How does a small helical protein hold on to a surface where leucine, alanine and cysteine lie among amides, charged groups and exposed backbone? It has to cover the nonpolar parts while finding partners for the polar groups that it takes out of water. That is the problem posed by this site on a biotin carboxylase N-terminal domain-containing protein from Bacillota.

The target sequence is: MIHKLFVANRGEIALRILRTCREMGITCVIGYSKADKESLPVLLADEAVCIGDSLASDSYLNAGSIIQAACLCGCDAIHPGFGFLSENAEFARMVEACGLVFVGPRWQV

The starting design, a 64-residue minibinder that meets the target with two helices, is: QIDRKLFDLMKENFKDLYKDNKEYIRKLFGDPDSDAYKKFVKSMKKLLGDKGFKELLKEIKKII

The predicted pose of the binder on its target:
């Protein structure tokens, strides 16, 4: 049972995941780059954590930053959305090695 | 057994996260009975092993 989900994405993708989390009663943490600090998902999130500088390589593509941020927030799972690290098998393996659920395309209510 | 590359990665990531989230992280480490802190410990021990986590915690405390 997932109680707290870390979202490693932005914009409309992050908003859709946040909406689903609220419908399911799951606490949602939005990981954001500095460029997205004032974005709607960050403003609406239950919690938000800065995962790096404005470049995707420093933030949404930084596996170590994302995993450590999710652990620091006490998350049970990471949802990468689409793009970025969503299809990266090594990232998924690192997430699972940390004891977190990797929420991929098969995530269903 | 400590994986040195993974350990160094986690230590450097913590430094970067702390710079951008100082109040959040200070609050977390100031409340070790919280569910969030307990889950952090559990997750990092699973990732690094007990010894690796103990060493990371020593380095983390130098940074905070």
């Amino acid at each position: 049972m997932i109680h707290k989900l870390f979202v490693a994405n932005r914009g409309e993708i992050a908003l859709r995941i946040l909406r689903t989390c609220r419908e399911m009663g799951i606490t949602c943490v939005i990981g954001y780059s500095k460029a997205d600090k004032e974005s709607l998902p960050v403003l609406l999130a239950d919690e938000a954590v800065c995962i790096g500088d404005s470049l995707a390589s420093d933030s949404y593509l930084n596996a170590g930053s994302i995993i450590q941020a999710a652990c620091l927030c006490g998350c049970d799972a990471i949802h990468p959305g689409f793009g970025f690290l969503s299809e990266n098998a090594e990232f998924a393996r690192m997430v699972e090695a940390c004891g977190l659920v990797f929420v991929g395309p098969r995530w269903q209510v | 057994q400590i994986d040195r590359k993974l350990f160094d990665l986690m230590k450097e990531n913590f430094k970067d996260l702390y710079k951008d989230n100082k109040e959040y992280i200070r609050k977390l480490f100031g409340d070790p009975d919280s569910d969030a802190y307990k889950k952090f410990v559990k997750s990092m021990k699973k990732l690094l092993g007990d010894k690796g986590f103990k060493e990371l915690l020593k380095e983390i405390k130098k940074i905070i």

All structures and binding effects here are computed, and only experiments could confirm them. Each mutant is made from, and compared with, the best design so far, called the reference.

Does M10H, replacing a first-helix methionine whose backbone hydrogen-bonds to target Gln68, bring about stronger binding than the reference? No, predicted binding weakens greatly. His10 lies against target Asn62, the binder shifts, and the salt bridge from its Asp20 to target Lys34 breaks. A rigid, polar ring probably fits poorly where a flexible chain sits.

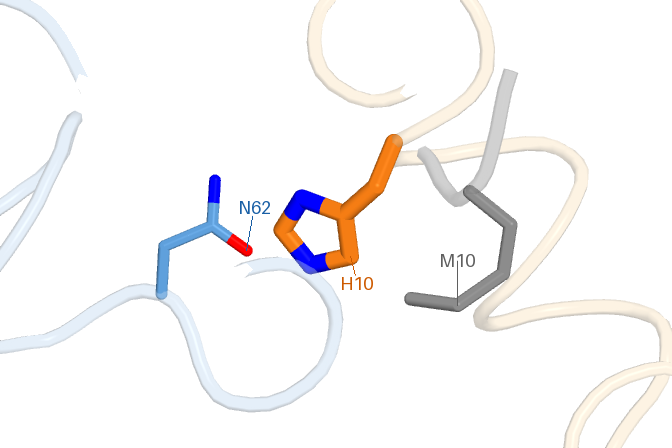
M10H beside target Asn62, with the old binder laid onto the new pose, the old side chain gray, the new one orange and the target residue blue. Here and below, any dashes link polar atoms that lie close in one sampled model; the text counts only contacts that most of the models share.

Binder Phe40, in the second helix, rests on target Cys71 and Leu72. Does F40Y leave binding better or worse? Much worse, by prediction. Tyr40 keeps Leu72 but loses Cys71, which suggests that in this setting the added hydroxyl displaces the ring without finding a partner.

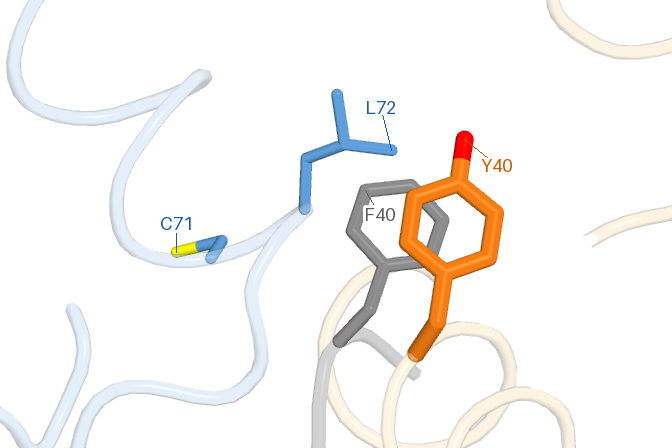
F40Y with target Cys71 and Leu72.

What is the expected effect of pairing M10H with L17V, where the binder's Met10 backbone bonds to target Gln68 and its first-helix Leu17 covers target Gln68 and Ala69? The pair is expected to diminish binding sharply. His10 hydrogen-bonds to target Asn62 and the Gly64 backbone, while Val17 meets target Ser65 and Ala69. These new bonds apparently cannot rescue the histidine, which also fares badly alone.

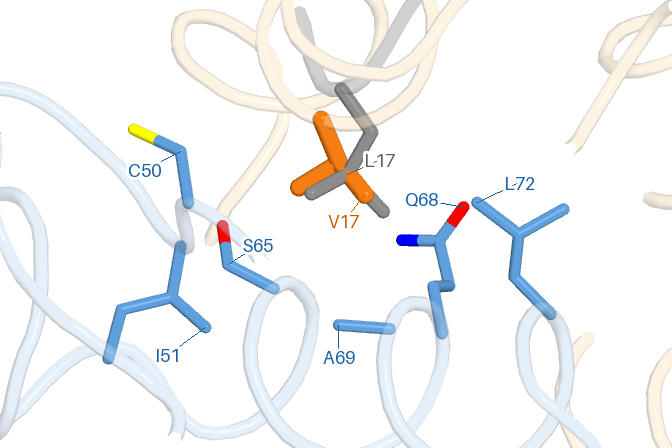
L17V among target Ser65, Gln68, Ala69 and their neighbors.

Ser43, in the binder's second helix, touches target Cys71 and hydrogen-bonds to the backbone of target Cys98. Is S43M affinity-enhancing, affinity-reducing or neutral? It is modelled as strongly affinity-reducing. Methionine still reaches Cys71 but gives up the hydrogen bond, and its length may be awkward in a space that suits serine.

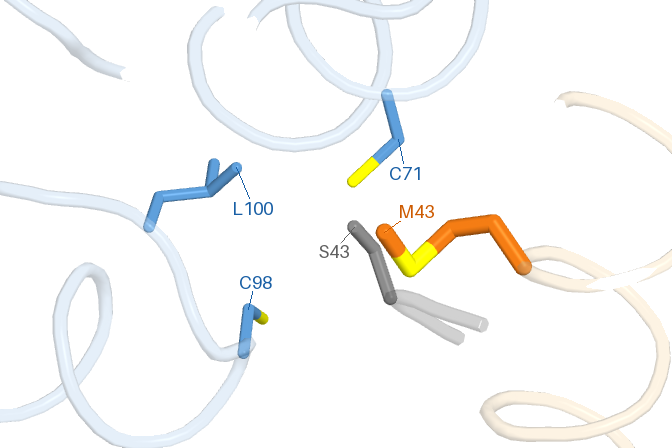
S43M with target Cys71, Cys98 and Leu100.

Would one anticipate weaker binding from I25F, which replaces a first-helix isoleucine lying against target Leu72? Yes, far weaker binding is predicted. Phe25 also contacts Leu72, but the binder's backbone bonds to target Gln68 disappear. The larger ring may nudge the helix out of place.

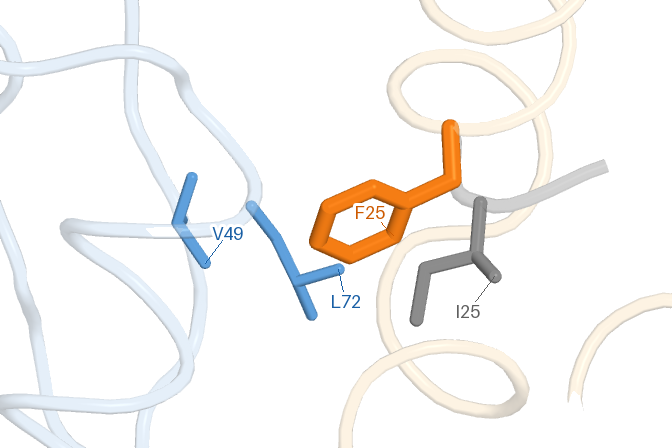
I25F beside target Val49 and Leu72.

Binder Asn13, in the first helix, lies over target Gly64 and Ser65 and bonds to the Gly64 backbone, while binder Leu17 covers target Gln68 and Ala69. Does N13G with L17V compromise binding? Yes, computed binding is badly compromised. Gly13 only grazes the target, and Val17 sits on target Ser65 and Ala69. Trimming both residues may remove too much contact, though their shares cannot be separated.

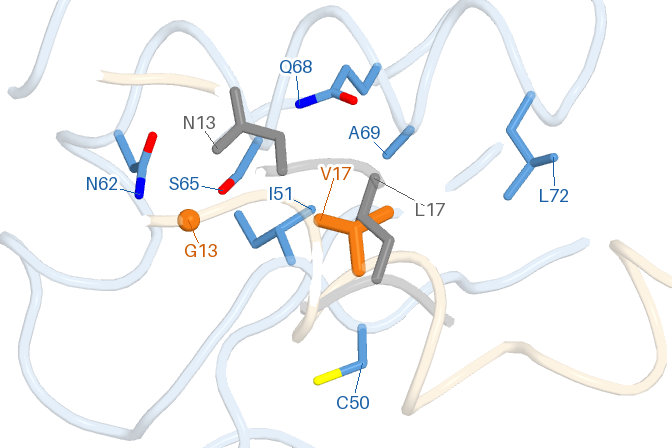
L17V and N13G near target Asn62, Ser65, Gln68 and Ala69.

Tyr24, in the binder's first helix, hydrogen-bonds to target Glu47 and leans on target Cys73. Does Y24F bring about stronger binding? No, modelled binding falls steeply. The ring now contacts target Leu72 and Cys73 but has no hydroxyl to offer Glu47, so a polar link from this position seems useful.

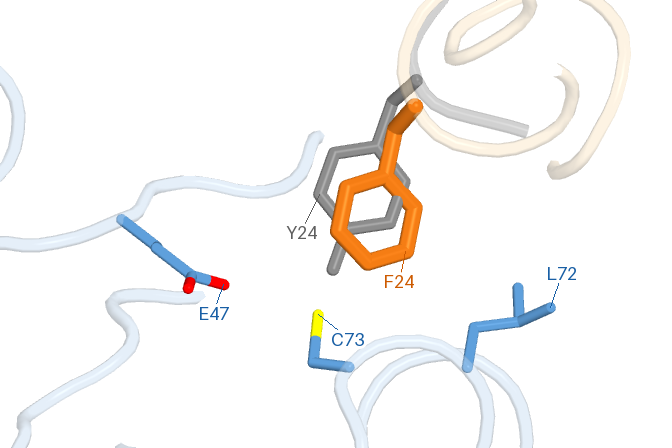
Y24F with target Glu47, Leu72 and Cys73.

Does F29M, at a first-helix position that only brushes target Leu72, leave binding better or worse? Far worse, according to the prediction. Met29 makes no lasting contact with the target. So small a change in contact hardly explains the result; the ring may help support the binder's own fold.

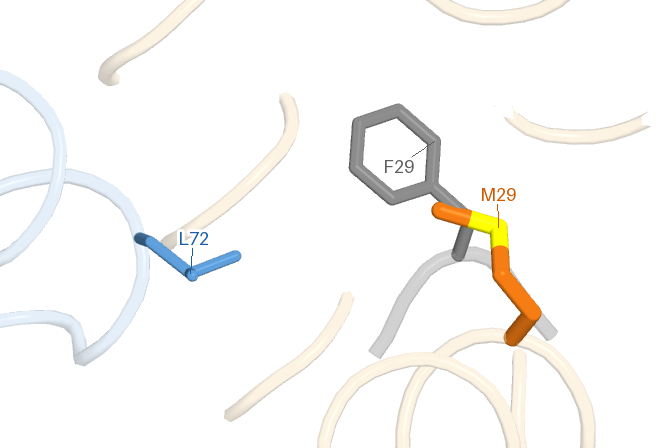
F29M near target Leu72.

What should be expected of L17S, which replaces the binder leucine covering target Gln68 and Ala69? It is expected to diminish binding greatly. Ser17 merely skims target Cys50 and Gly52, the binder moves, and the salt bridge to target Lys34 is lost. A small polar group probably cannot supply the nonpolar bulk that seats this helix.

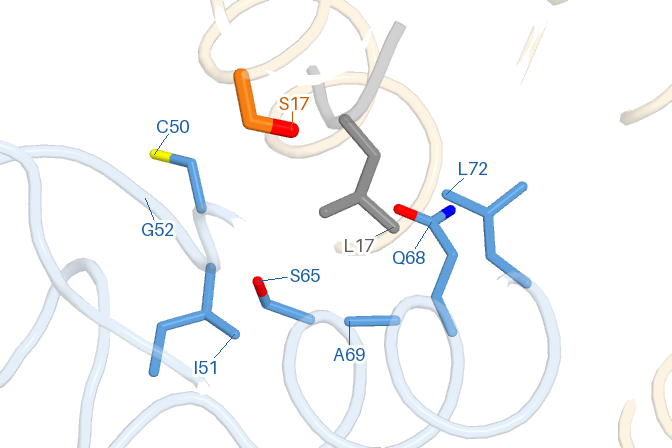
L17S among target Cys50, Gly52, Gln68 and Ala69.

Binder Leu6, in the first helix, scarcely reaches target Met94, while binder Phe40 rests on target Cys71 and Leu72. Is L6M with F40L affinity-enhancing, affinity-reducing or neutral? The prediction is strongly affinity-reducing. Met6 finds no steady partner, and although Leu40 keeps both contacts, binder Met44 and Lys46 leave target Cys71 and Cys98, respectively. Losing the ring may unsettle the second helix, but neither replacement is tested alone.

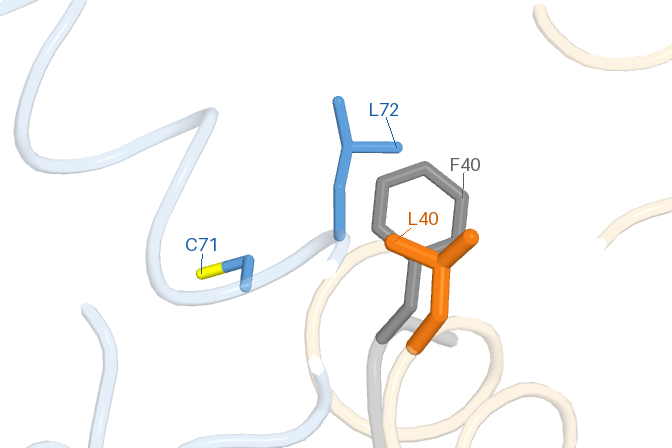
F40L against target Cys71 and Leu72.

Would one anticipate weaker binding from F40N, with asparagine replacing the ring on target Cys71 and Leu72? Yes, much weaker binding is expected. Asn40 makes only glancing contact, the binder shifts, and its Lys39 loses a salt bridge to target Asp76. A short amide seems a poor cover for this nonpolar patch.

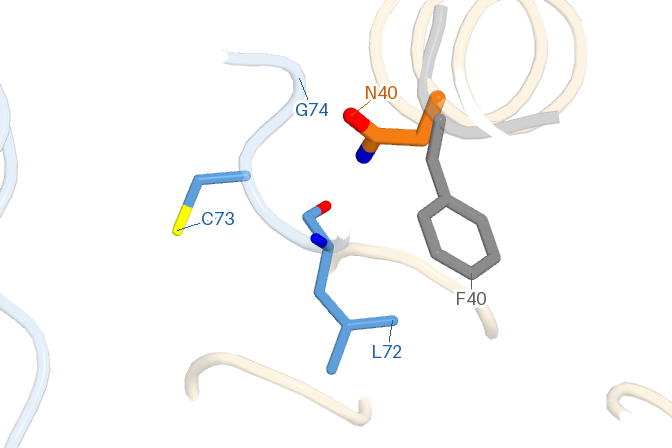
F40N near target Leu72, Cys73 and Gly74, with the old binder laid onto the new pose.

Binder Asn21, in the first helix, touches target Cys50 and bonds to its backbone; binder Ser43 touches target Cys71 and bonds to the Cys98 backbone. Does N21T with S43M compromise binding? Yes, severely in the prediction. No reliable bound structure emerges, so new contacts cannot be described. S43M fares badly alone and may be sufficient cause, leaving the effect of N21T unknown.

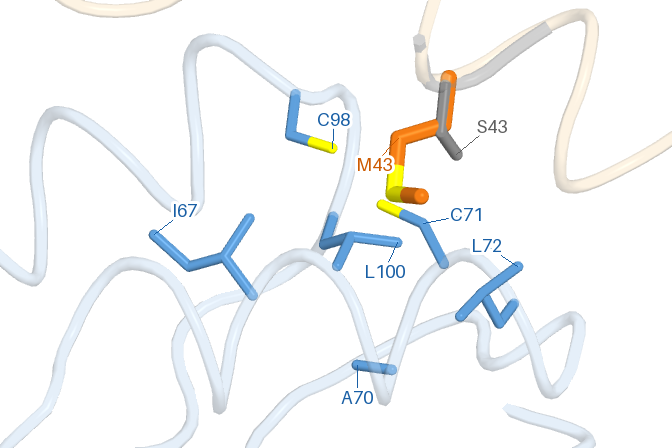
S43M near target Cys71 and Cys98, with the mutant laid onto the earlier design's pose.

Ala36, in the binder's second helix, is just within reach of the target stretch from Cys71 to Gly74. Does A36L bring about stronger binding? Yes, stronger binding is predicted, and this mutant becomes the reference. Leu36 settles against target Cys73, plausibly filling space that alanine leaves open. Elsewhere, binder Leu17 gains target Ile51, and binder Tyr24 trades its bond to target Glu47 for one to the Leu72 backbone. The backbone bond from binder Phe14 to target Gln68 vanishes here too, so its loss in many earlier mutants is unlikely to explain them by itself.

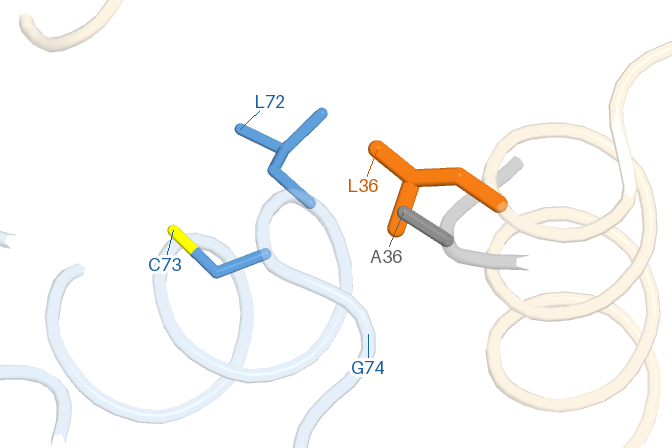
A36L with target Leu72, Cys73 and Gly74.

Binder Phe14, in the first helix, now lies on target Gln68, while second-helix Lys39 touches target Gly74, bonds to its backbone and pairs with target Asp76. Does F14L with K39L leave binding better or worse? Much worse, as modelled. Leu14 hardly reaches Gln68, and Leu39 stays against Gly74 with neither polar link. The lost ring, the lost charge or both could be responsible.

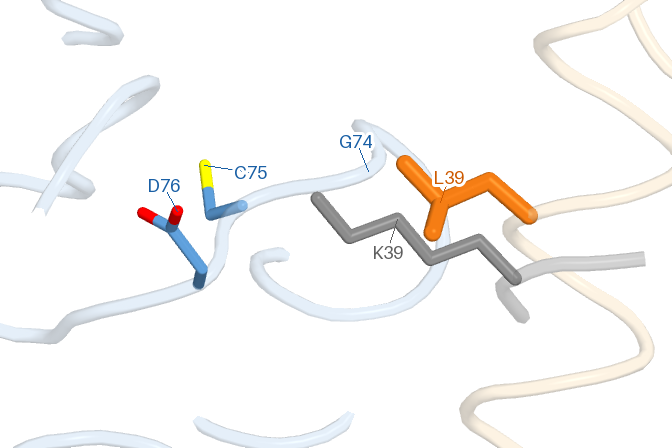
K39L beside target Gly74, Cys75 and Asp76.

Binder Asn13 covers target Gly64 and Ser65, now bonding to the Ser65 backbone, and binder Phe40 rests on target Cys71 and Leu72. What is the expected effect of N13G with F40Y? The pair is expected to enhance binding, and both replacements join A36L in the reference. Gly13 makes little contact, but Tyr40 keeps Cys71 and Leu72 while also touching and hydrogen-bonding to target Gln68. Binder Leu6 and Leu9 meet target Met94. Since F40Y alone fares badly in the starting design, Gly13, Leu36 or both may allow a fit that gives the hydroxyl a partner. Neither new replacement can take sole credit.

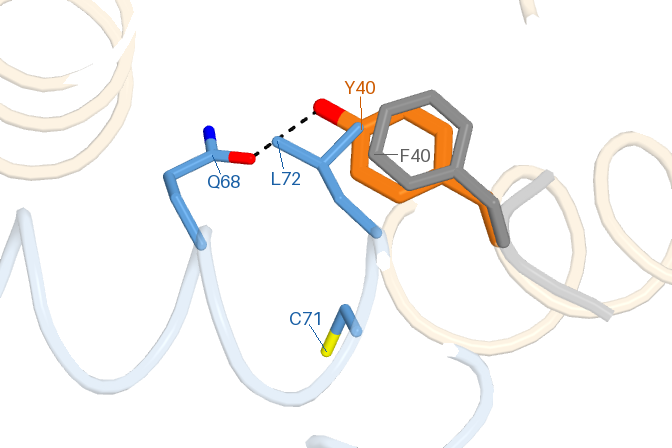
F40Y with target Gln68, Cys71 and Leu72.

Binder Lys39 holds target Gly74 and Asp76, and binder Tyr40 holds target Gln68, Cys71 and Leu72. Is K39Y with Y40D affinity-enhancing, affinity-reducing or neutral? It is computed to be affinity-reducing. Asp40 has no stable target contact, while Tyr39 abandons the lysine's partners and takes over those of Tyr40, hydrogen bond included. That substitution may explain why the setback is milder than the earlier ones.

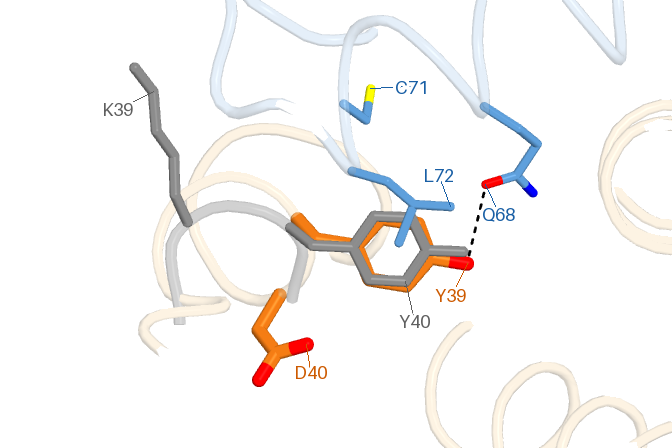
K39Y and Y40D near target Gln68, Cys71 and Leu72, with the old binder laid onto the new pose.

Would one anticipate weaker binding from I25E with L36F, given that binder Ile25 touches target Leu72 and binder Leu36 touches target Cys73? Yes, far weaker binding is predicted. Glu25 loses steady contact, Phe36 turns to Leu72, and the salt bridge to target Asp76 breaks. A charge beside a nonpolar patch and crowding by the ring are both plausible causes.

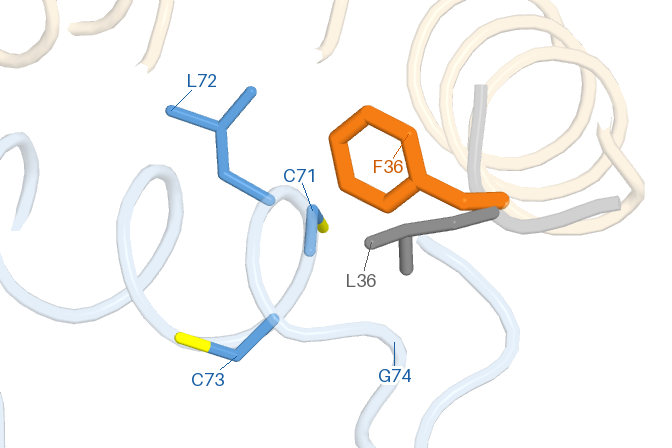
L36F along target Cys71, Leu72, Cys73 and Gly74.

Does Y40I, replacing the binder tyrosine that bonds to target Gln68 and covers target Cys71 and Leu72, compromise binding? Yes, predicted binding suffers greatly. Of those partners Ile40 retains only Leu72. Nonpolar character alone seems insufficient without the reach and flat face of a ring.

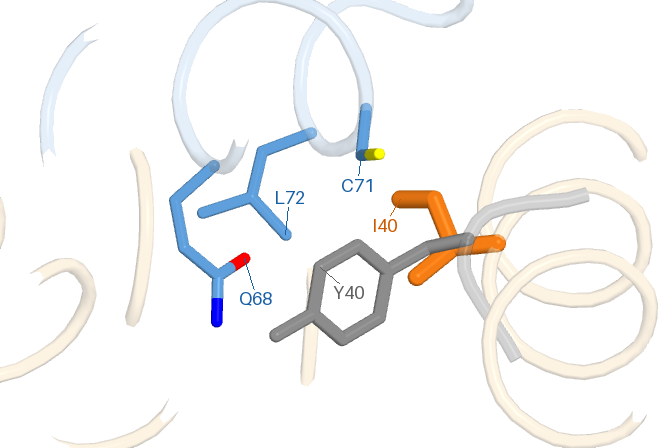
Y40I with target Gln68, Cys71 and Leu72.

Binder Leu17 now contacts target Ile51, Ser65, Gln68 and Ala69. Does L17I bring about stronger binding? No; predicted binding roughly matches the reference, which keeps its leucine. Ile17 still meets Ile51 and Ala69, so equal nonpolar bulk probably serves about as well despite the different branching.

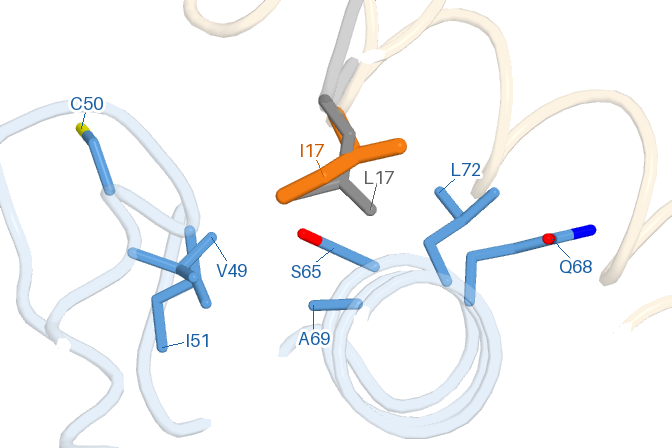
L17I among target Ile51, Ser65, Gln68 and Ala69.

The best design overall carries N13G, A36L and F40Y, and is predicted to bind far better than the starting design. Its sequence is: QIDRKLFDLMKEGFKDLYKDNKEYIRKLFGDPDSDLYKKYVKSMKKLLGDKGFKELLKEIKKII

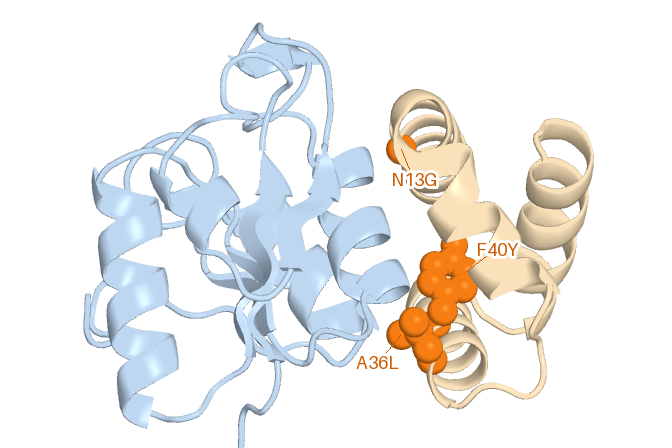
The whole final complex, with the target pale blue, the binder pale orange and the side chains that differ from the start as orange spheres.

The predictions favor a binder that lays nonpolar side chains over target Cys71, Leu72 and Cys73. On the binder, that means leucine at position 36, isoleucine at 25, phenylalanine at 29 and an aromatic ring at 40. Tyrosine is favored at 40 in the company of Gly13 and Leu36, where it bonds to target Gln68. Binder position 17 wants leucine or isoleucine against target Ile51 and Ala69, with binder Met10 and Phe14 kept beside target Gln68.

Around this center, the favored design keeps polar links from binder Tyr24 to the target's Leu72 backbone, from binder Lys39 to target Gly74 and Asp76, from binder Asn21 to the target's Cys50 backbone, and from binder Asp20 to target Lys34. Of these residues, only Tyr24 is tested by a single replacement.

The predictions argue against histidine at binder position 10, serine at 17, loss of the hydroxyl at 24, extra bulk at 25 or 43, and removal of the ring at 29 or 40. They also favor judging each replacement in its surroundings, since the same side chain can appear in both a much poorer design and a better one.